A site that mixes exposed backbone, charged side chains and nonpolar patches poses a problem of balance: a binder must cover the greasy parts while replacing the hydrogen bonds that the polar parts made with water. Here the site belonged to a SET domain-containing protein from Pezizomycotina, and the binder was an 86-residue minibinder. All structures and binding effects described here were computed, and none was measured.

Target sequence: MSGRSKSLEGAGVLDDSATADTRPPPDDEQRSRSRHIALSRVSGLQLRLDTPKGRGVFATQRIASGTVVDICPVLILSQTDNELVSQTALYHYSYNWPVQQPDGRIVQHQAIIFGLGSMFNHSTRDQNVVWRRDLEAQTVVYTALRDIQAGEELCISYGSNLWFEDADETTDVPESETDLLESIEIGG

Starting binder: MFEELVKYYNQANRIYGMMAFGGLGEPTYEEQRDIYIAKQLIFEIIDLIKKGEDTSELLKELKELLKKVEGYLEKKILEKIAKERQ

Here is the predicted structure of the unmutated complex.
Amino acid sequence: MSGRSKSLEGAGVLDDSATADTRPPPDDEQRSRSRHIALSRVSGLQLRLDTPKGRGVFATQRIASGTVVDICPVLILSQTDNELVSQTALYHYSYNWPVQQPDGRIVQHQAIIFGLGSMFNHSTRDQNVVWRRDLEAQTVVYTALRDIQAGEELCISYGSNLWFEDADETTDVPESETDLLESIEIGG
Amino acid sequence: MFEELVKYYNQANRIYGMMAFGGLGEPTYEEQRDIYIAKQLIFEIIDLIKKGEDTSELLKELKELLKKVEGYLEKKILEKIAKERQ
Repeated sequence: MSGRSKSLEGAGVLDDSATADTRPPPDDEQRSRSRHIALSRVSGLQLRLDTPKGRGVFATQRIASGTVVDICPVLILSQTDNELVSQTALYHYSYNWPVQQPDGRIVQHQAIIFGLGSMFNHSTRDQNVVWRRDLEAQTVVYTALRDIQAGEELCISYGSNLWFEDADETTDVPESETDLLESIEIGG
Repeated sequence: MFEELVKYYNQANRIYGMMAFGGLGEPTYEEQRDIYIAKQLIFEIIDLIKKGEDTSELLKELKELLKKVEGYLEKKILEKIAKERQ
């Protein structure tokens, strides 16, 4: 198998099959940035493989509150693709994505997140990262909610409907108060 | 006290869910952070209860913050209603 990765995009992104990696320092001020999406990832992140939850992302240095941790591009799936993906484990890594139609209606699609976004684990009590869609850029932006110390895991919340499925969350919190909090309705 | 805290936690979650999944527009980082802080205050109050320490300052902060967060939701609802009448 050749090591050359040929892009799957068919439209919108012109990356000739010839030399995908030319380079150069983008002409970062001038050139019409309108055709480029700036991505960023904070330094000091480490993927650890052997946590109780499997893989997880950890800070190796302090990350200040408000820091953008990662900007992840997404692949927005068609309805046909949604149906196929829903039969696979990949569906569990998908996000709801509102797509505006030409007539102005909003239709919900699923989107697959590329980058660290699929690697963050969930924690209700220890959440320290929030995610937010950038619909125009077709990215998800992850931002630190508080100062994160070296050695801490970066955790998100999957949203309001995780209340009945988060077994890891129950093992991380003292049981007497958590029994009460586990009974609360999350997500409404 | 814990029953009251559960009600506050559910309130914060409902507000977030209505914004993020209820079609009211993407919540801003500031809105998301204020909701998060409210949830964290609840956990801090639980910790104070475990230590037998006074909770009145944090409970006051929590109530004030929840009022602010309700205001975010009210604003988004009013904006949606205004758009639908155009």

Each step mutated the running best, initially the starting binder, and was judged against it.

Following Tyr16 to Phe and Lys50 to Pro, the binder was predicted to bind far less tightly, and no reliable pose emerged. Tyr16, in helix 1, had only grazed the target, whereas Lys50, in helix 2, had formed a salt bridge with target Glu177. Proline removes that charge and disrupts helices, making it the likelier, though unproven, culprit.

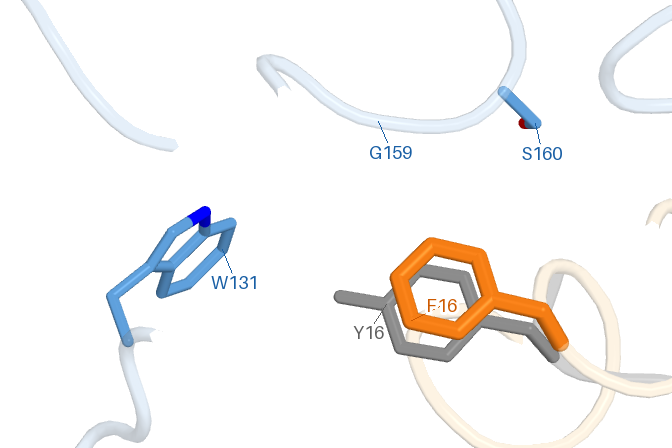
Tyr16 to Phe, overlaid on the earlier pose near Trp131, Gly159 and Ser160, with the old side chain gray, the new one orange and target residues blue. Here and below, any dashes link polar atoms that lie close in one sampled model; a bond that most other predictions lack is treated as absent in the text.

With Val6 to Ile and Asp47 to Asn, predicted binding went down. Position 6, in helix 1, lost its packing against the target's Leu180 and Ile184, and the neutral amide at 47, in helix 2, gave up a salt bridge to target Arg125. Either loss could have been responsible.

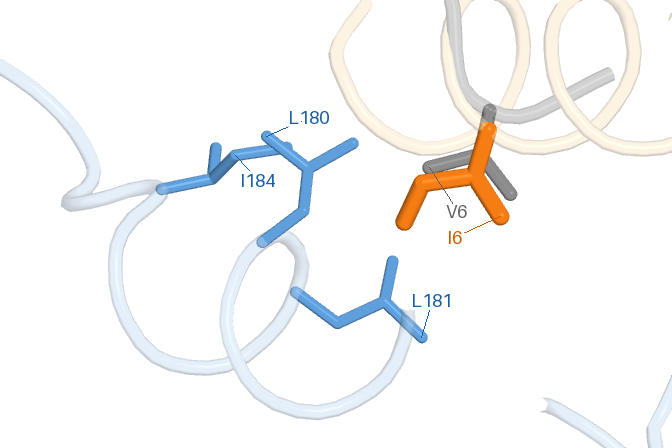
Val6 to Ile, near target Leu180, Leu181 and Ile184.

Under Asn13 to Asp, Phe43 to Arg and Asp47 to Glu, modelled affinity moved downward. Position 13 left target Ile186. In helix 2, Arg43 traded the ring's packing on target Thr124, Arg125 and Leu181 for a backbone hydrogen bond, and Glu47, though still acidic, lost the salt bridge.

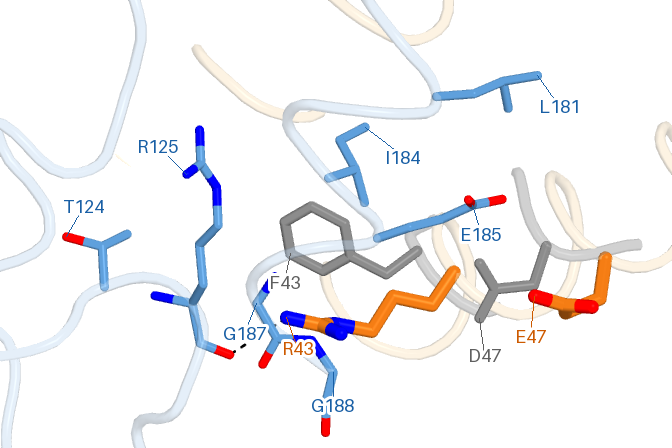
Phe43 to Arg and Asp47 to Glu, near target Thr124, Arg125 and Leu181.

Glu26 to Asp, in the loop between the helices, made predicted binding weaker. Its contacts with target Arg133 survived, salt bridge included, but the binder shifted and its Val6 and Tyr36 lost contacts. Perhaps the shorter acid reached its partner only by pulling the binder out of place.

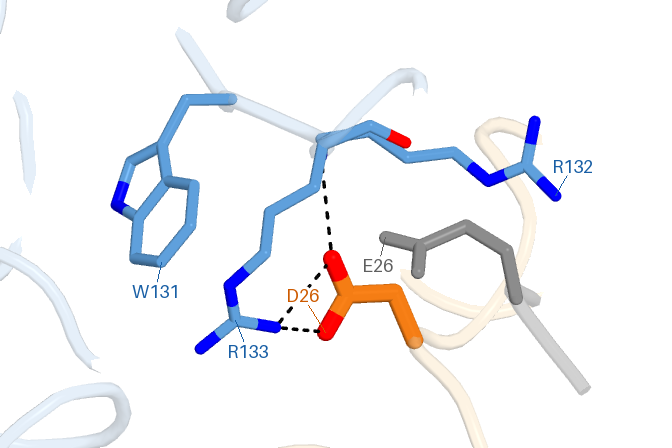
Glu26 to Asp, near target Trp131, Arg132 and Arg133.

Checked in silico, Tyr9 to Arg with Tyr29 to Ala looked like a major downgrade, leaving no trustworthy pose. Tyr9, in helix 1, had rested on the target's Ile184 and Ile186. Tyr29, in helix 2, had covered target Val130 and Thr143 and hydrogen-bonded to the Ala144 backbone. Losing both rings probably cost much nonpolar contact.

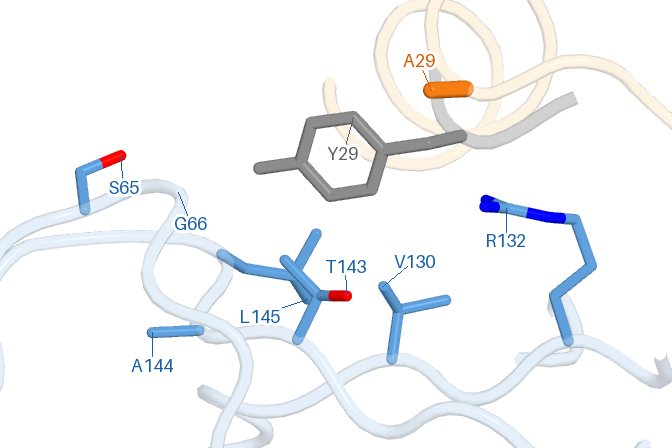
Tyr29 to Ala, near target Val130, Thr143 and Ala144.

Following Phe2 to Val, the binder was expected to bind about as tightly as the running best. The smaller helix 1 residue exchanged the target's Glu177 and Leu180 for Ile184, suggesting that a ring was dispensable here. The starting binder remained the running best.

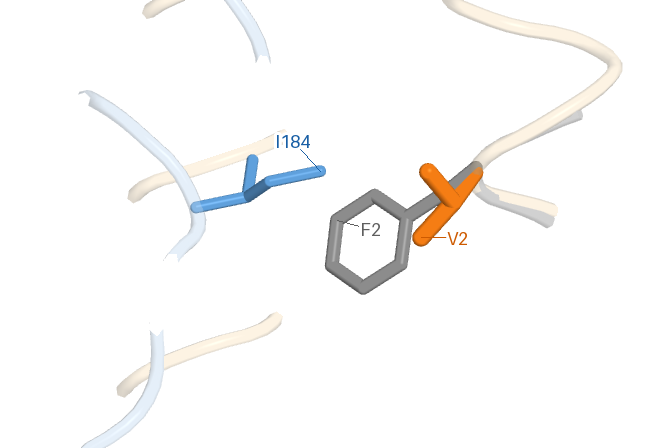
Phe2 to Val, near target Ile184, with the old binder overlaid on the new pose.

With Tyr36 to Trp, in helix 2, predicted binding went up. The indole preserved the hydrogen bond to the target's Gln127 backbone and the packing on Gln127 and Leu145, and it now lay against Arg146 instead of hydrogen-bonding to it. A broader ring that could still donate a hydrogen bond apparently suited this spot. Trp36 was carried forward.

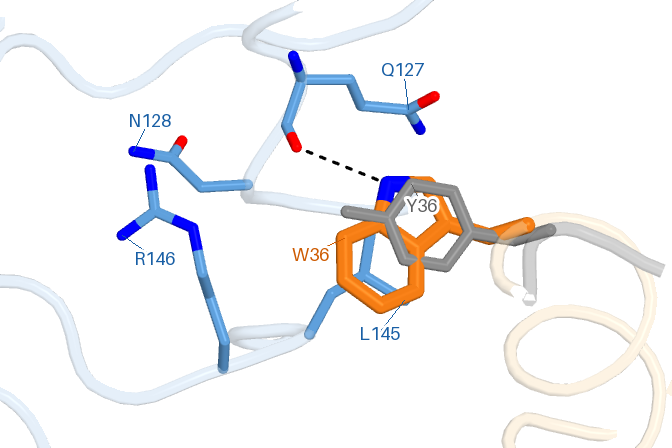
Tyr36 to Trp, near target Gln127, Leu145 and Arg146.

Under Gly17 to Trp, in helix 1, computed affinity hardly moved. Glycine had made no lasting contact, and the new ring merely brushed the target's Ser160 and Asn161, presumably burying little surface. The mutation was not kept.

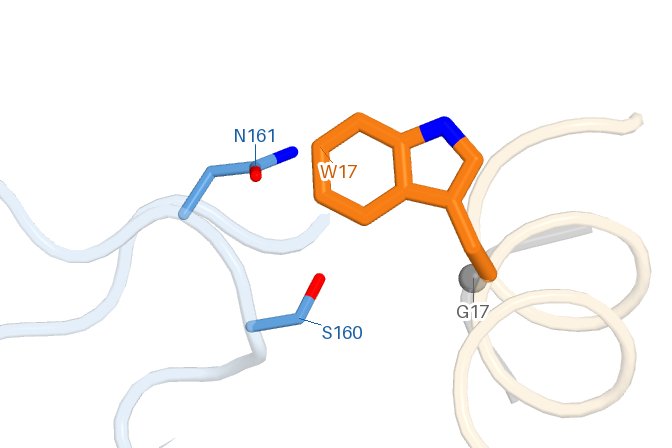
Gly17 to Trp, near target Ser160 and Asn161.

Tyr29 to Phe made predicted binding little different, and Tyr29 stayed. Phenylalanine lost the hydrogen bond to the target's Ala144 backbone, but retained the packing around Val130 and Thr143 and added Leu145. The ring therefore seemed to matter more than the hydroxyl.

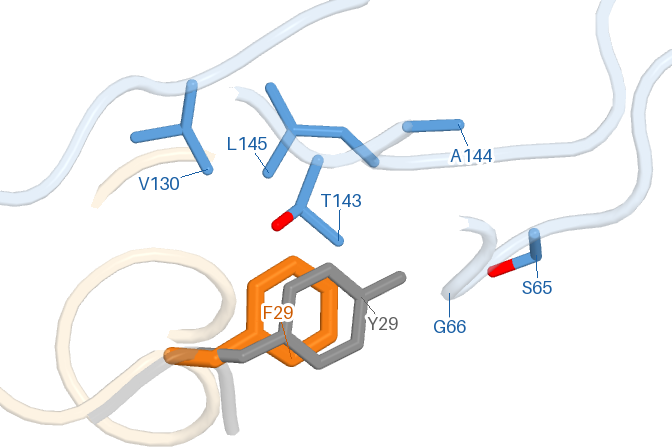
Tyr29 to Phe, near target Val130, Thr143, Ala144 and Leu145.

In silico, Thr28 to Trp with Gln40 to Glu looked like a severe downgrade, with no dependable pose. Thr28, in the loop, had scarcely reached target Arg132, while Gln40, in helix 2, had hydrogen-bonded to the target's Arg125 backbone. Glutamate cannot donate as an amide does, but the bulky tryptophan might equally have been at fault.

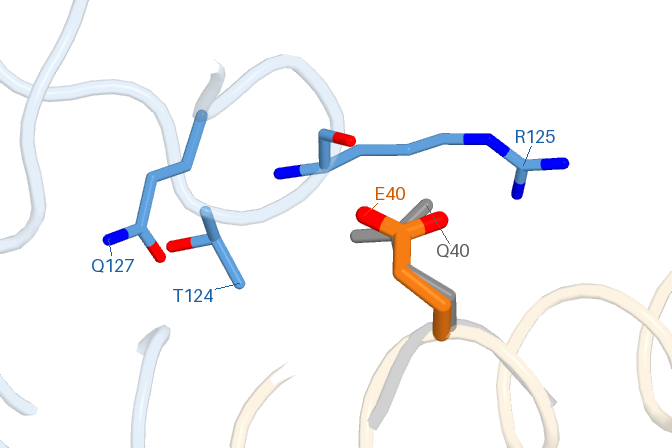
Gln40 to Glu, overlaid on the earlier pose near target Thr124, Arg125 and Gln127.

Following Phe2 to Met and Gln32 to Leu, the binder was predicted to bind more tightly. Met2 kept the packing on target Glu177 and Leu180. Leu32, in helix 2, held on to target Val130 and added Arg132, whose long aliphatic stem can suit leucine. The binder's Tyr16 and Phe21 also settled against target Gly159. Neither mutation could be credited alone, and both were kept.

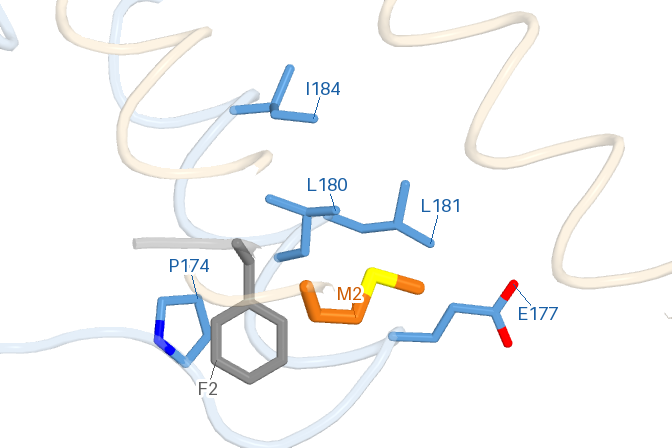
Phe2 to Met, near target Glu177 and Leu180.

With Gly17 to Trp, Phe21 to Asp and Ile46 to Val, modelled binding went up, and all were carried forward. Trp17 now packed against the target's Trp131, Ser157, Tyr158 and Gly159. In the loop, Asp21 left Trp131 and Gly159 to form a hydrogen bond with target Asn96 and a salt bridge with Arg133. Val46, in helix 2, lost target Leu180. Since Trp17 alone had made little difference earlier, removing Phe21 may have cleared room for it.

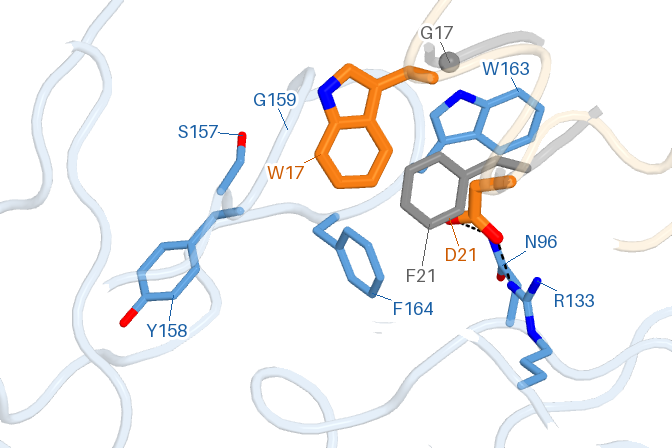
Phe21 to Asp and Gly17 to Trp, near target Asn96, Arg133, Ser157, Tyr158 and Gly159.

Under Tyr9 to Ile, predicted affinity moved downward. Tyrosine had packed on target Leu180, whereas isoleucine only skimmed Leu181, and the binder's Trp17 slipped off target Tyr158 and Gly159. The ring's reach may have helped position helix 1.

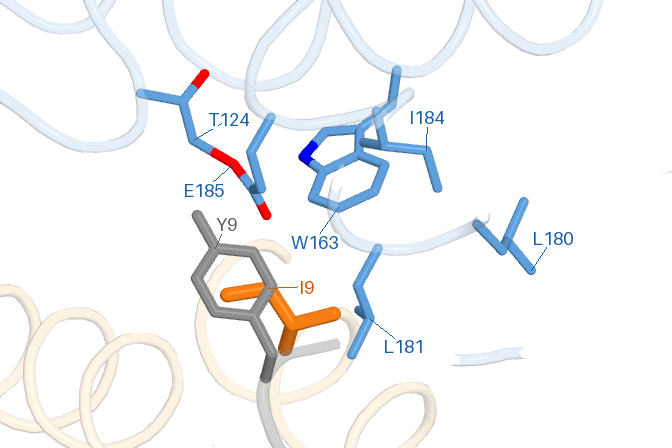
Tyr9 to Ile, near target Leu180, Leu181 and Ile184.

Tyr16 to Phe, Tyr29 to Arg and Phe43 to Leu together made predicted binding much weaker, and no credible pose was found. They removed the hydroxyl from Tyr16, by now hydrogen-bonded to target Gln127, along with the rings covering target Val130 and Thr124. Their separate costs could not be distinguished.

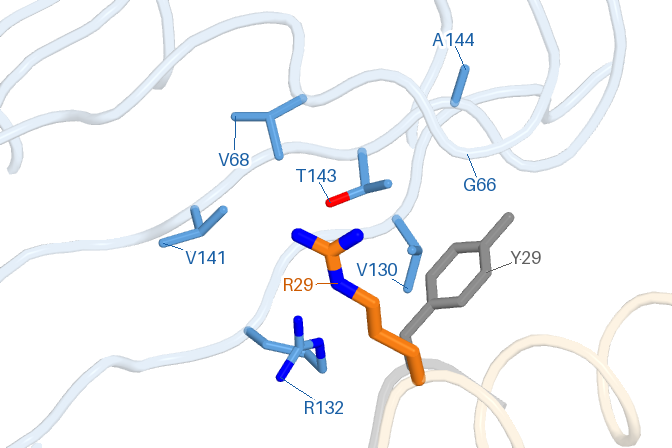
Tyr29 to Arg, overlaid on the earlier pose near target Val130, Thr143 and Ala144.

Checked computationally, Glu26 to Trp looked like a large downgrade. The ring still touched target Arg133 and Leu135 and added target Glu9 and Pro98, but the salt bridge vanished and the binder's Asp21 lost target Asn96. Together with the aspartate result, this suggested that both charge and length mattered at 26.

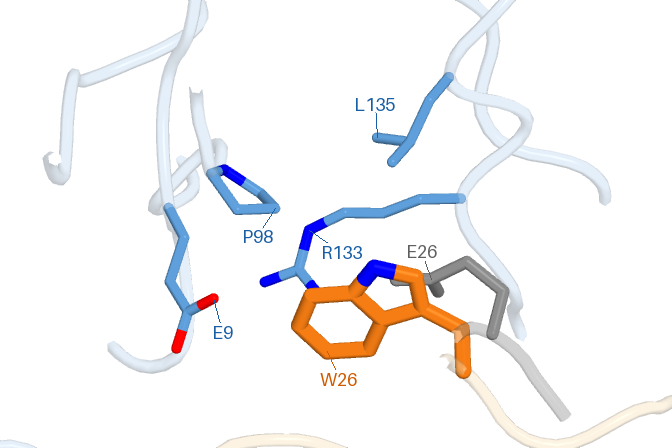
Glu26 to Trp, near target Glu9, Pro98, Arg133 and Leu135.

Following Phe43 to Leu alone, the binder was expected to bind less tightly. Leucine reached target Arg125 but no longer Thr124. The binder's Gln40 also lost its backbone hydrogen bond, and Asp21 its salt bridge. The flat ring probably helped to seat the whole binder.

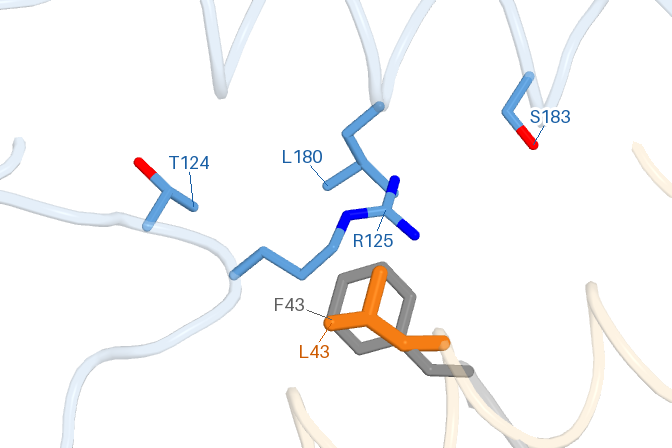
Phe43 to Leu, near target Thr124 and Arg125.

With Tyr16 to Glu and Asp21 to Glu, predicted binding went down sharply and the binder adopted a different pose. Glu16 lost target Gln127, while Glu21 abandoned target Asn96 and Arg133 and only grazed Gln108. Keeping an acid at 21 did not preserve its contacts in this combination.

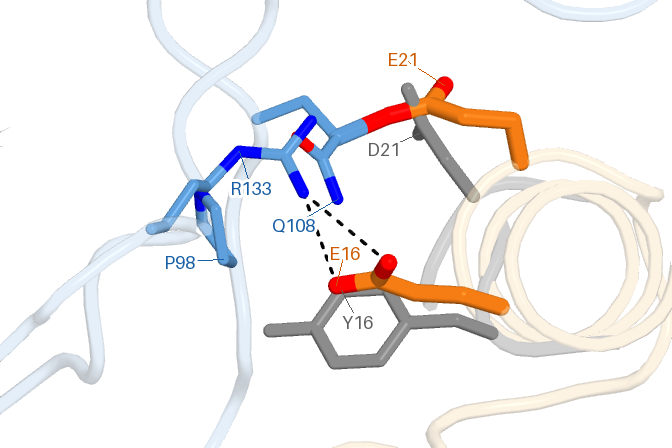
Asp21 to Glu and Tyr16 to Glu, near target Pro98, Gln108 and Arg133, with the old binder overlaid on the new pose.

Under Val6 to Trp, Tyr16 to Leu and Asp47 to Gln, modelled affinity moved steeply downward. Trp6 left target Leu181 and spread over Val173, Pro174, Leu180 and Ser183. However, Leu16 lost the hydrogen bond to target Gln127, Gln47 lost the salt bridge to target Arg125, and the binder's Trp17 and Asp21 loosened. The added packing apparently could not compensate.

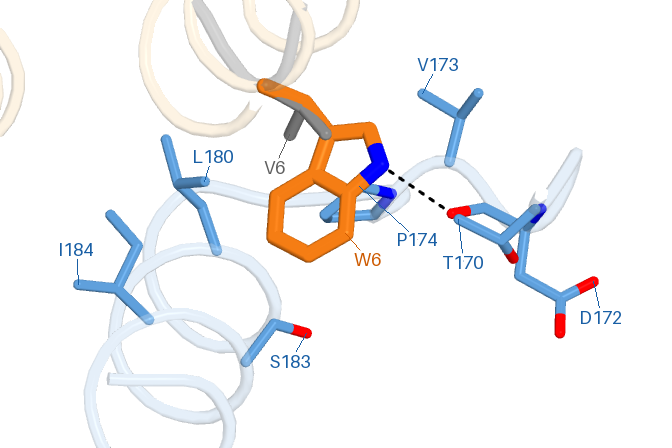
Val6 to Trp, near target Val173, Pro174, Leu180 and Ser183, with the old binder overlaid on the new pose.

The best design overall carried Met2, Trp17, Asp21, Leu32, Trp36 and Val46. It was predicted to bind far better than the starting binder, with a confidently modelled interface.

Best design: MMEELVKYYNQANRIYWMMADGGLGEPTYEELRDIWIAKQLIFEIVDLIKKGEDTSELLKELKELLKKVEGYLEKKILEKIAKERQ

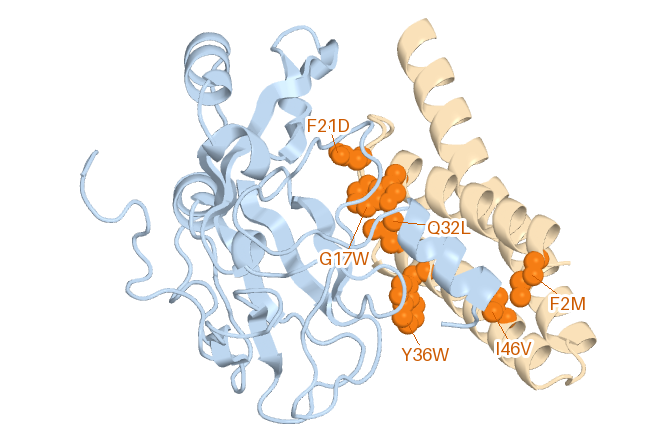
The final complex, with the target pale blue, the binder pale orange and side chains that differ from the start as orange spheres.

For this target, the predictions favored aromatic rings along helix 2: Tyr or Phe at 29 over target Val130 and Thr143, Trp at 36 against Gln127, Leu145 and Arg146, and Phe at 43 on Thr124 and Arg125. Helix 1 did best with Tyr9 on target Leu180. Trp17, Asp21 and Leu32 were favored only in combinations, while position 2 tolerated several nonpolar side chains.

The preferred polar anchors were the binder's Glu26 and Asp21 at target Arg133, Asp47 at target Arg125, and Tyr16 and Gln40 as hydrogen-bond partners, though only position 26 was tested alone. The predictions argued against shortening or neutralizing that acid, replacing the rings at 9 and 43 with aliphatic side chains, and adding bulk at the expense of a salt bridge.